Client: The target is a plasmid stabilization protein from Planctomycetota: MKVRLHNEAVVEAEEAARWYSKQQRGLGKEFTQELKRSLCSLRANPTRLPLLETAPRNVEVRRLLMARFPYKIIFEMIQNEVVVLAVAHGSRRPNYWLKRRSSTS

The starting nanobody is: EVQLLESGGGLVQAGDSLRLSCAASGRTFIIFTQGWFRQAPGKEREFVAAINWLTDETYYADSVKGRFTISRDNAKNTVYLQMNSLKPEDTAIYYCAAGTFRGNGDSLTPSSYVYWGQGTQVTVSS

Computed backbone of the complex, before any changes:
């Protein structure tokens, strides 16, 4: 299944990789590798991932928890595509990505 | 942190093809968006093409769709712009750009990009 990232999700991913590279040598590269693994699993079977527990009732988005890092990938499925709305640190306000959804609901 | 070097520009005739290269060095693993922009004399820098290498999604300006192809070689940390059916109006300095983390993430907008190359001249004579 095709996977796309919202522009703001790309920025979040770049910022995270850059931040980890400043914290410890090699850590930014490890973050990038885990992100790629997570995106590969979204291509394979995105509908098996749970609905996001904090989302409003009429909003159908799912989440994938990244291994090793306190990030989750928040995505929706539209017309046979996965759209990644956020690469969100666990400390971010719930639903801050909500306006990134395609505007139908 | 990241340095970009363009190559492959030159003088060609209308209808010819050229392939531009953008070699990236440094901390390239923090770069997920790369693009090409161009600037003709007396004009503002304009978007040509972009690629997201996490997903291989590509974007093109309407003026180059069907003629130009952006691609990436991950092993070489190099982005290419294959330019076919060149026209005199394609004459410009072509710039490689990378990384959108200080902007709004809009891959079509020059101010979104953090790292820039020095540019390579492409001249298309009629």
């Amino acid at each position: 299944m095709k996977v796309r990232l919202h522009n703001e999700a790309v920025v979040e991913a770049e910022e995270a990789a850059r931040w980890y590279s400043k914290q410890q040598r090699g850590l930014g590269k490890e973050f990038t590798q885990e992100l790629k693994r997570s995106l590969c699993s979204l291509r394979a079977n995105p509908t098996r991932l749970p609905l996001l527990e904090t989302a409003p009732r009429n909003v159908e988005v799912r989440r994938l928890l990244m291994a090793r890092f306190p990030y989750k990938i928040i995505f929706e499925m539209i017309q046979n595509e996965v759209v990644v709305l956020a690469v969100a640190h666990g400390s971010r306000r719930p639903n801050y990505w909500l306006k990134r959804r395609s505007s139908t609901s | 942190e990241v340095q970009l070097l363009e190559s492959g520009g030159g003088l060609v005739q209308a209808g010819d093809s050229l392939r531009l290269s953008c070699a990236a060095s440094g901390r390239t693993f923090i770069i997920f968006t790369q693009g090409w922009f161009r600037q003709a004399p007396g004009k503002e820098r304009e978007f040509v093409a972009a690629i997201n290498w996490l997903t291989d999604e590509t974007y093109y300006a309407d003026s180059v769709k069907g003629r130009f192809t952006i691609s990436r070689d991950n092993a070489k940390n190099t982005v290419y712009l294959q330019m076919n059916s060149l026209k005199p109006e394609d004459t410009a300095i072509y710039y490689c750009a990378a990384g959108t983390f200080r902007g709004n993430g809009d891959s079509l907008t020059p101010s979104s990009y953090v790292y820039w190359g020095q540019g390579t001249q492409v001249t298309v004579s009629s």

Consultant: All structures and binding effects here are computed; none is measured.

Client: Numbering sequentially along each chain, is I30→T in the binder's CDR1 likely to harm binding?

Consultant: Yes, the predicted loss is large. I30 rests against the target's A17 and R18. Threonine is smaller and more polar, but the variant has no reliable pose, so contacts cannot show whether that matters.

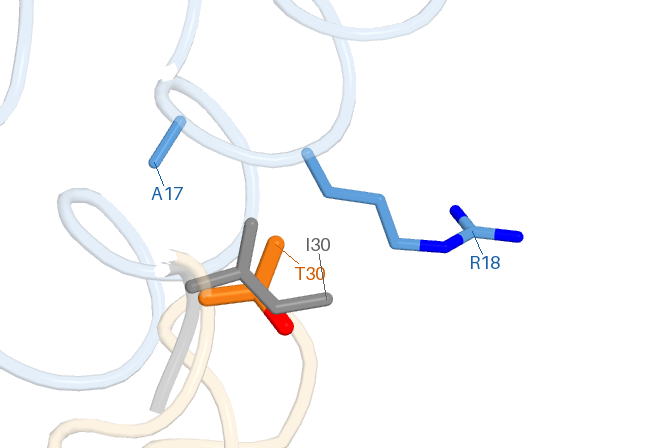
I30→T overlaid on the baseline pose by target A17 and R18, with the old side chain gray, the new orange and the target blue. Dashes in these pictures mark polar contacts in a single prediction; the discussion ignores those that don't recur across predictions.

Client: Imagine a candidate with both I30→T and, in CDR3, F101→P. How does its affinity compare?

Consultant: It is predicted to be lower than the baseline's. T30 keeps isoleucine's contacts. F101 lies against the target's E14, E15 and R18 and makes a backbone hydrogen bond to E14, whereas proline only grazes target V11. A new salt bridge from binder R102 to E15 apparently does not compensate.

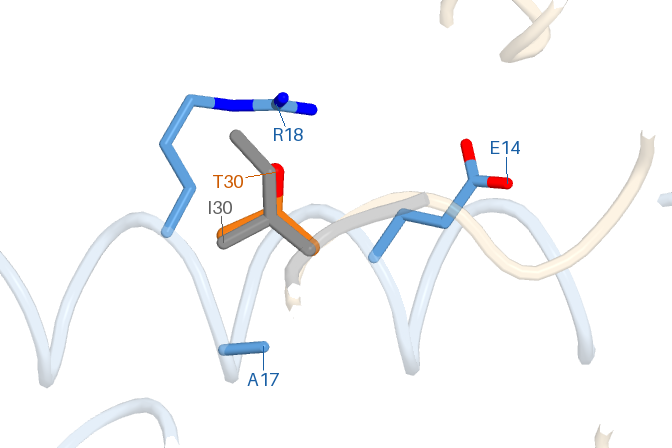
I30→T with target E14, A17 and R18.

Client: Good or bad for binding: F29→D in CDR1, together with F101→P?

Consultant: Very bad, by prediction. The binder's F29 covers the target's S21, G28 and K29, with a backbone hydrogen bond to target T32. This candidate removes two aromatic rings from the interface and yields no dependable pose, so the blame cannot be divided.

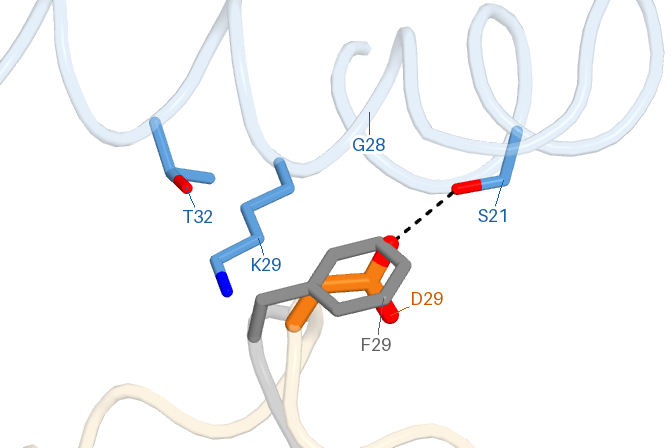
F29→D with target S21, G28, K29 and T32.

Client: Is it true that F29→D alone leaves binding unaffected?

Consultant: No, predicted binding drops sharply, again without a settled pose. The target's G28 has no side chain, leaving a surface that a flat ring can cover. Aspartate is probably too short and too costly to strip of water, even with the target's positive K29 nearby.

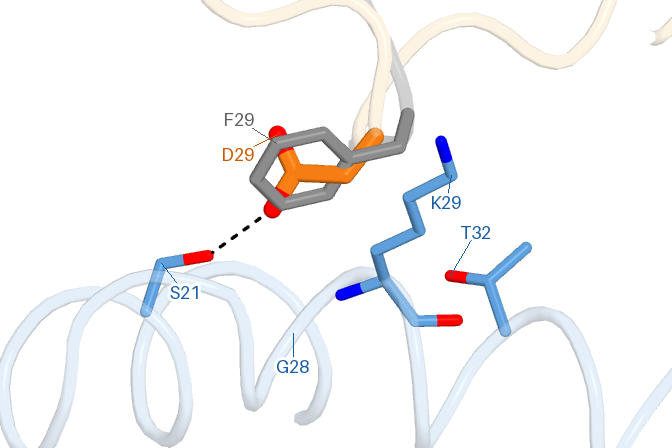
F29→D beside target S21, G28, K29 and T32.

Client: Characterise the effect of G103→N in CDR3.

Consultant: Strongly unfavourable in the model. G103 only brushes the target's V11, and the asparagine variant cannot be placed reliably. Glycine may matter for its small size, or for backbone angles that other residues adopt poorly.

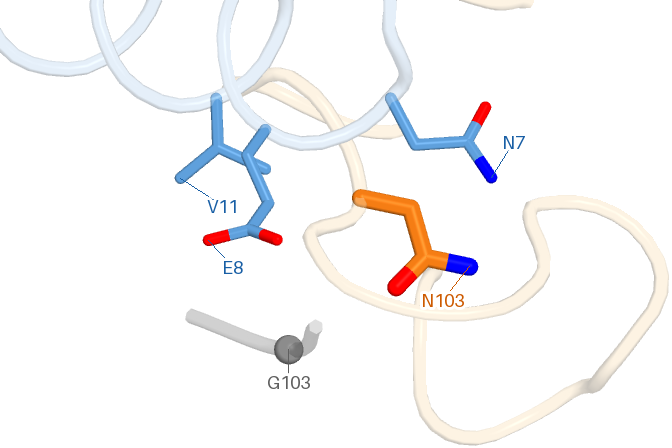
G103→N overlaid on the baseline pose near target N7, E8 and V11.

Client: Where does G103→I land relative to the baseline?

Consultant: Far below it in predicted binding. A hydrophobic side chain might seem a natural partner for the target's V11, yet no convincing complex emerges. With polar and nonpolar replacements both losing, space or loop shape looks the likelier constraint.

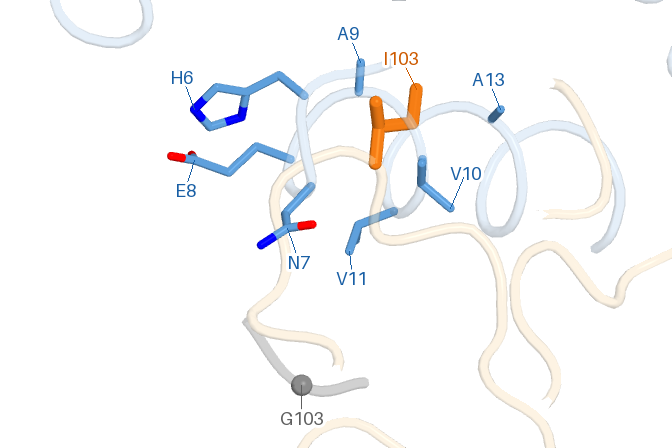
G103→I overlaid on the baseline pose beside the target stretch around N7, V10 and V11.

Client: Is R102→Y with G105→L, both in CDR3, likely to be harmful?

Consultant: Yes, likely very harmful. R102 has no persistent target contact in the baseline, and G105 lightly touches the target's N7 and V11. Leucine could crowd that spot, but with paired edits and no trustworthy pose, the cause stays open.

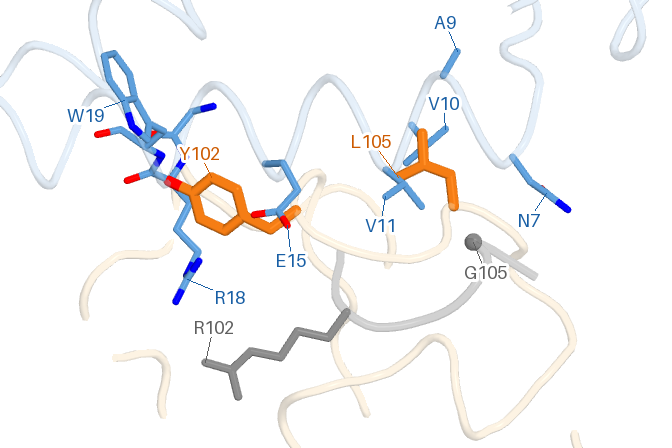
R102→Y and G105→L overlaid on the baseline pose near target N7, V11, E15 and R18.

Client: Suppose the only edit is F101→P. How does affinity compare?

Consultant: Much lower, the model predicts, with no clear pose. Proline removes the ring that lies along the target's E14, E15 and R18, restricts the loop and lacks a backbone NH to donate a hydrogen bond. Why it does less damage alongside I30→T is unexplained.

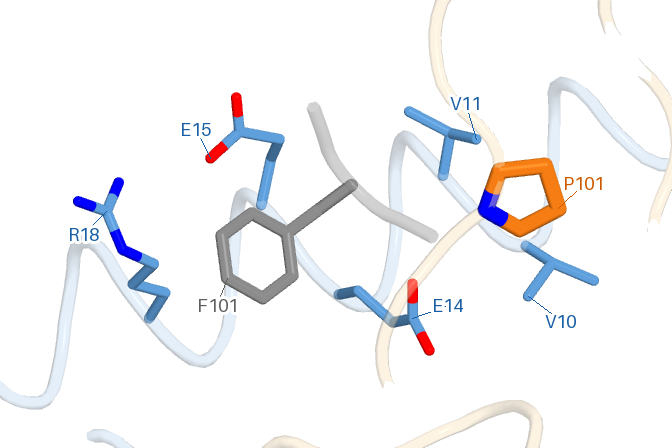
F101→P overlaid on the baseline pose near target V10, V11, E14, E15 and R18.

Client: Good or bad: G103→D?

Consultant: Bad, with a large predicted loss. The light touch on target V11 gives way to no credible pose. Repulsion from the target's E14 could contribute, but uncharged asparagine and isoleucine lose too, so the simpler inference is that this position needs glycine.

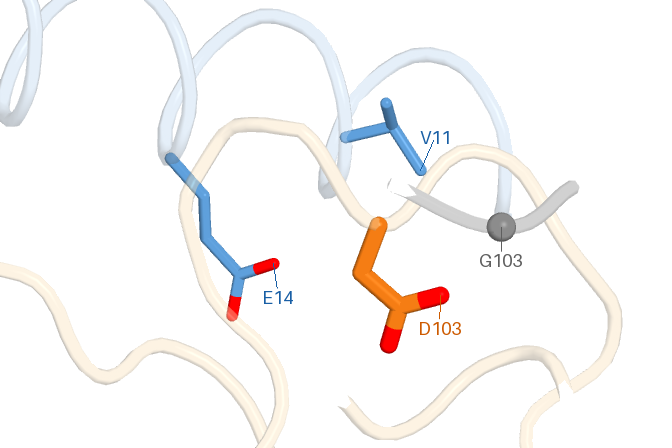
G103→D overlaid on the baseline pose near target V11 and E14.

Client: Would E57→D in CDR2 with T100→V in CDR3 leave binding unaffected?

Consultant: No, it is expected to drop. Position 57 trades packing on the target's R4 for a salt bridge to K2. V100 gains target V10 and V11 and keeps the backbone hydrogen bond to E14, but loses threonine's other bond to it. Binder F101 lets go of E14 and R18, while binder R102 pairs with E15 but approaches the like-charged target R100. The weakened hold on E14 may outweigh the gains, though neither edit is isolated.

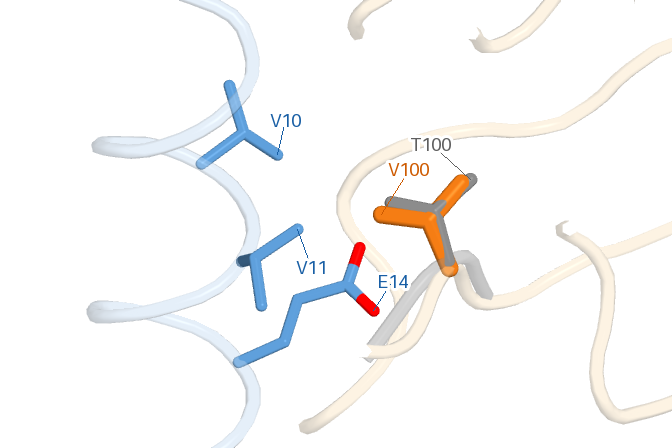
T100→V with target V10, V11 and E14.

Client: How would you characterise T55→V in CDR2?

Consultant: Favourable: predicted binding improves, and this becomes the baseline. T55 packs against the target's V3. Valine keeps that contact and adds L5 and a backbone hydrogen bond to R43, although binder L54 loses target L35. Swapping a hydroxyl for a methyl preserves the branched shape and probably suits these hydrophobic strand residues better.

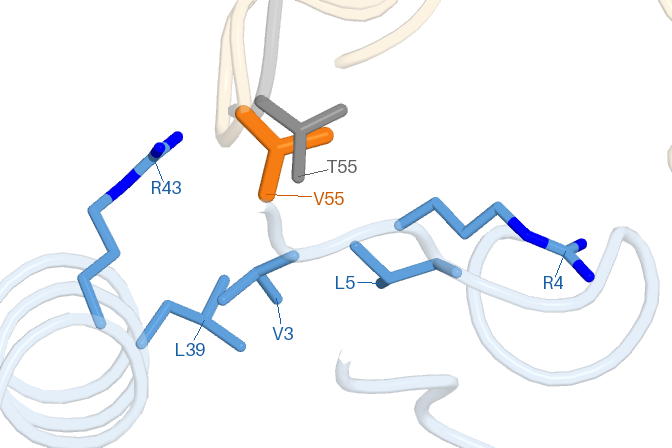
T55→V with target V3, R4, L5, L39 and R43.

Client: Where does F101→I with D106→Y, both in CDR3, land against that baseline?

Consultant: Far below it, as modelled. I101 merely skims the target's V11, giving up phenylalanine's contacts with E14, E15 and R18. Y106, like aspartate, hardly reaches target N7. Binder R102 gains a salt bridge to E15 but nears the target's positive R92. Hydrophobicity alone may not replace the ring, although the tyrosine could share the blame.

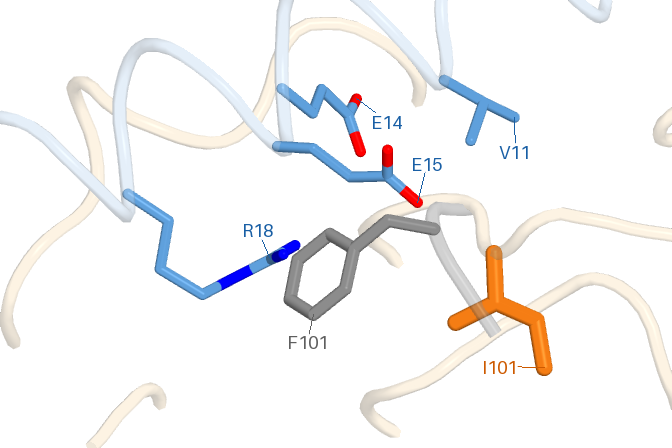
F101→I with target V11, E14, E15 and R18.

Client: Is D106→E likely to hurt binding?

Consultant: Yes, the computed loss is large. Either acid makes only glancing contact with the target's N7. Elsewhere, binder L54 regains target L35, but binder T33 and F101 lose their backbone hydrogen bonds to E14, and F101 stops packing on it. Aspartate may help shape CDR3 in a way that the longer glutamate cannot.

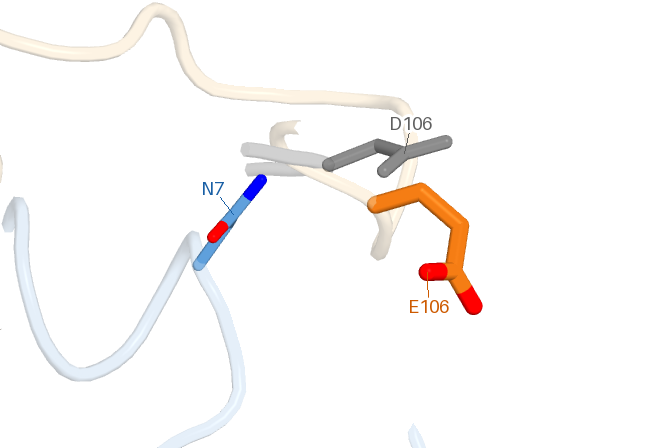
D106→E near target N7, with the old binder overlaid on the new pose.

Client: Picture the baseline with T33→S in CDR1 and V55→L in CDR2. What happens to affinity?

Consultant: It is predicted to be much lower. L55 retains valine's contacts, but S33 loses threonine's backbone hydrogen bond to the target's E14, and the pose shifts. Binder F29 gains target A17 and R18 while losing its bond to target T32. Binder I30 leaves A17, F32 loses its bond to E14, and R27 sits near the like-charged target R18. Either the smaller serine or the longer leucine could start this rearrangement.

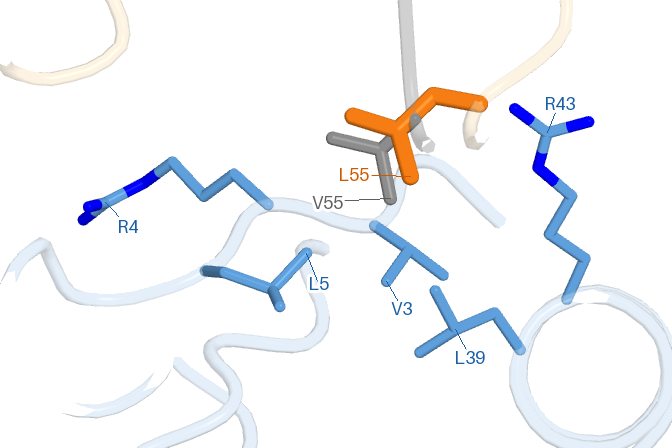
V55→L with target V3, R4, L5, L39 and R43.

Client: Good or bad: I30→T together with T109→S in CDR3?

Consultant: Good, by prediction, and both edits join V55 in the baseline. T30 packs on the target's A17 and R18 as isoleucine does, neither residue at 109 holds a steady target contact, and binder F32 loses target L35. These contacts do not explain the gain. I30→T alone loses heavily in the starting design, so its effect may depend on context, and neither edit can take sole credit.

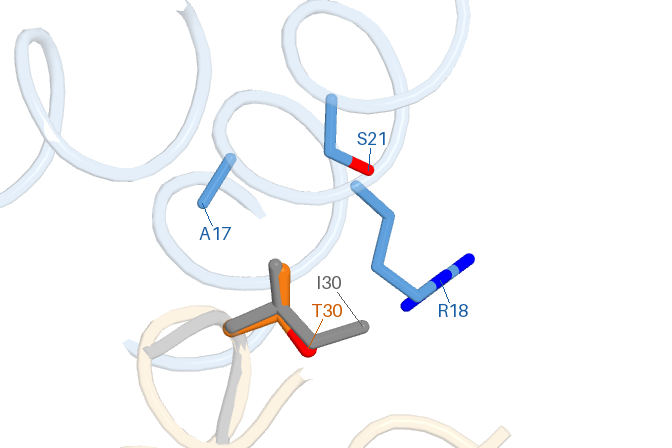
I30→T with target A17, R18 and S21.

Client: Is it true that F29→D with T100→A leaves binding unchanged?

Consultant: No, predicted binding drops. D29 has only faint contact with the target's S21 and T32, in place of phenylalanine's broad coverage. A100 keeps the backbone hydrogen bond to E14 and adds target V10 and V11. Binder E57, F101 and R102 pick up target K2, N7 and E8 respectively, but F101 loses E14 and binder W53 loses target T32. The loss fits the other F29→D candidates, though alanine's share is unknown.

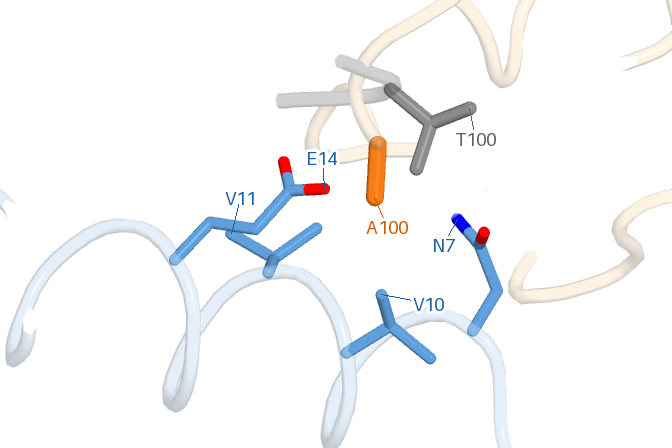
T100→A with target N7, V10, V11 and E14.

Client: Which design is best overall?

Consultant: The one carrying I30→T, T55→V and T109→S, predicted to bind far better than the start, with a confidently modelled interface: EVQLLESGGGLVQAGDSLRLSCAASGRTFTIFTQGWFRQAPGKEREFVAAINWLVDETYYADSVKGRFTISRDNAKNTVYLQMNSLKPEDTAIYYCAAGTFRGNGDSLSPSSYVYWGQGTQVTVSS

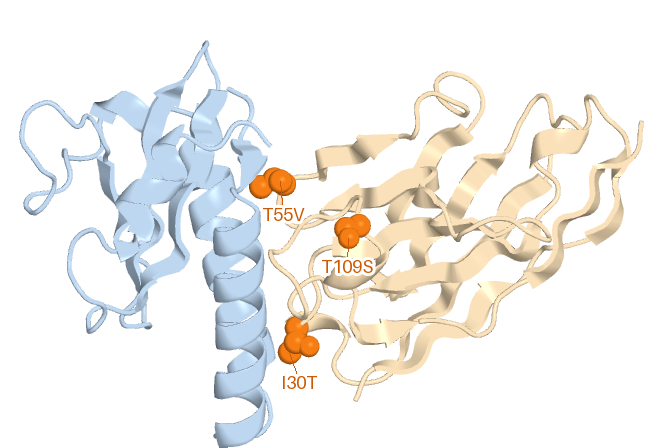
The final complex, with the target pale blue, the binder pale orange and side chains that differ from the start as orange spheres.

Client: What does this target want from a binder?

Consultant: The predictions favour aromatic rings against its helices and backbone hydrogen bonds around its E14. Binder F29 covers target S21, G28 and K29. Binder F32 lies on target A13, E14, A17 and T32, and binder F101 on E14 and R18. F32, T100 and F101 all make backbone bonds to E14, while binder T30 rests on A17 and R18, where isoleucine also fits.

In CDR2, they favour a compact hydrophobic valine at 55, against target V3, L5 and L39 and backbone-bonded to R43. Binder W53, L54 and E57 flank it, touching target T32, L39 and R4 respectively.

They also favour keeping the binder's G103 and D106, despite their scant contact, and accept S109 alongside T30. They argue against aspartate at 29, proline at 101, a side chain at 103, and trading the hold on E14 for new salt bridges elsewhere.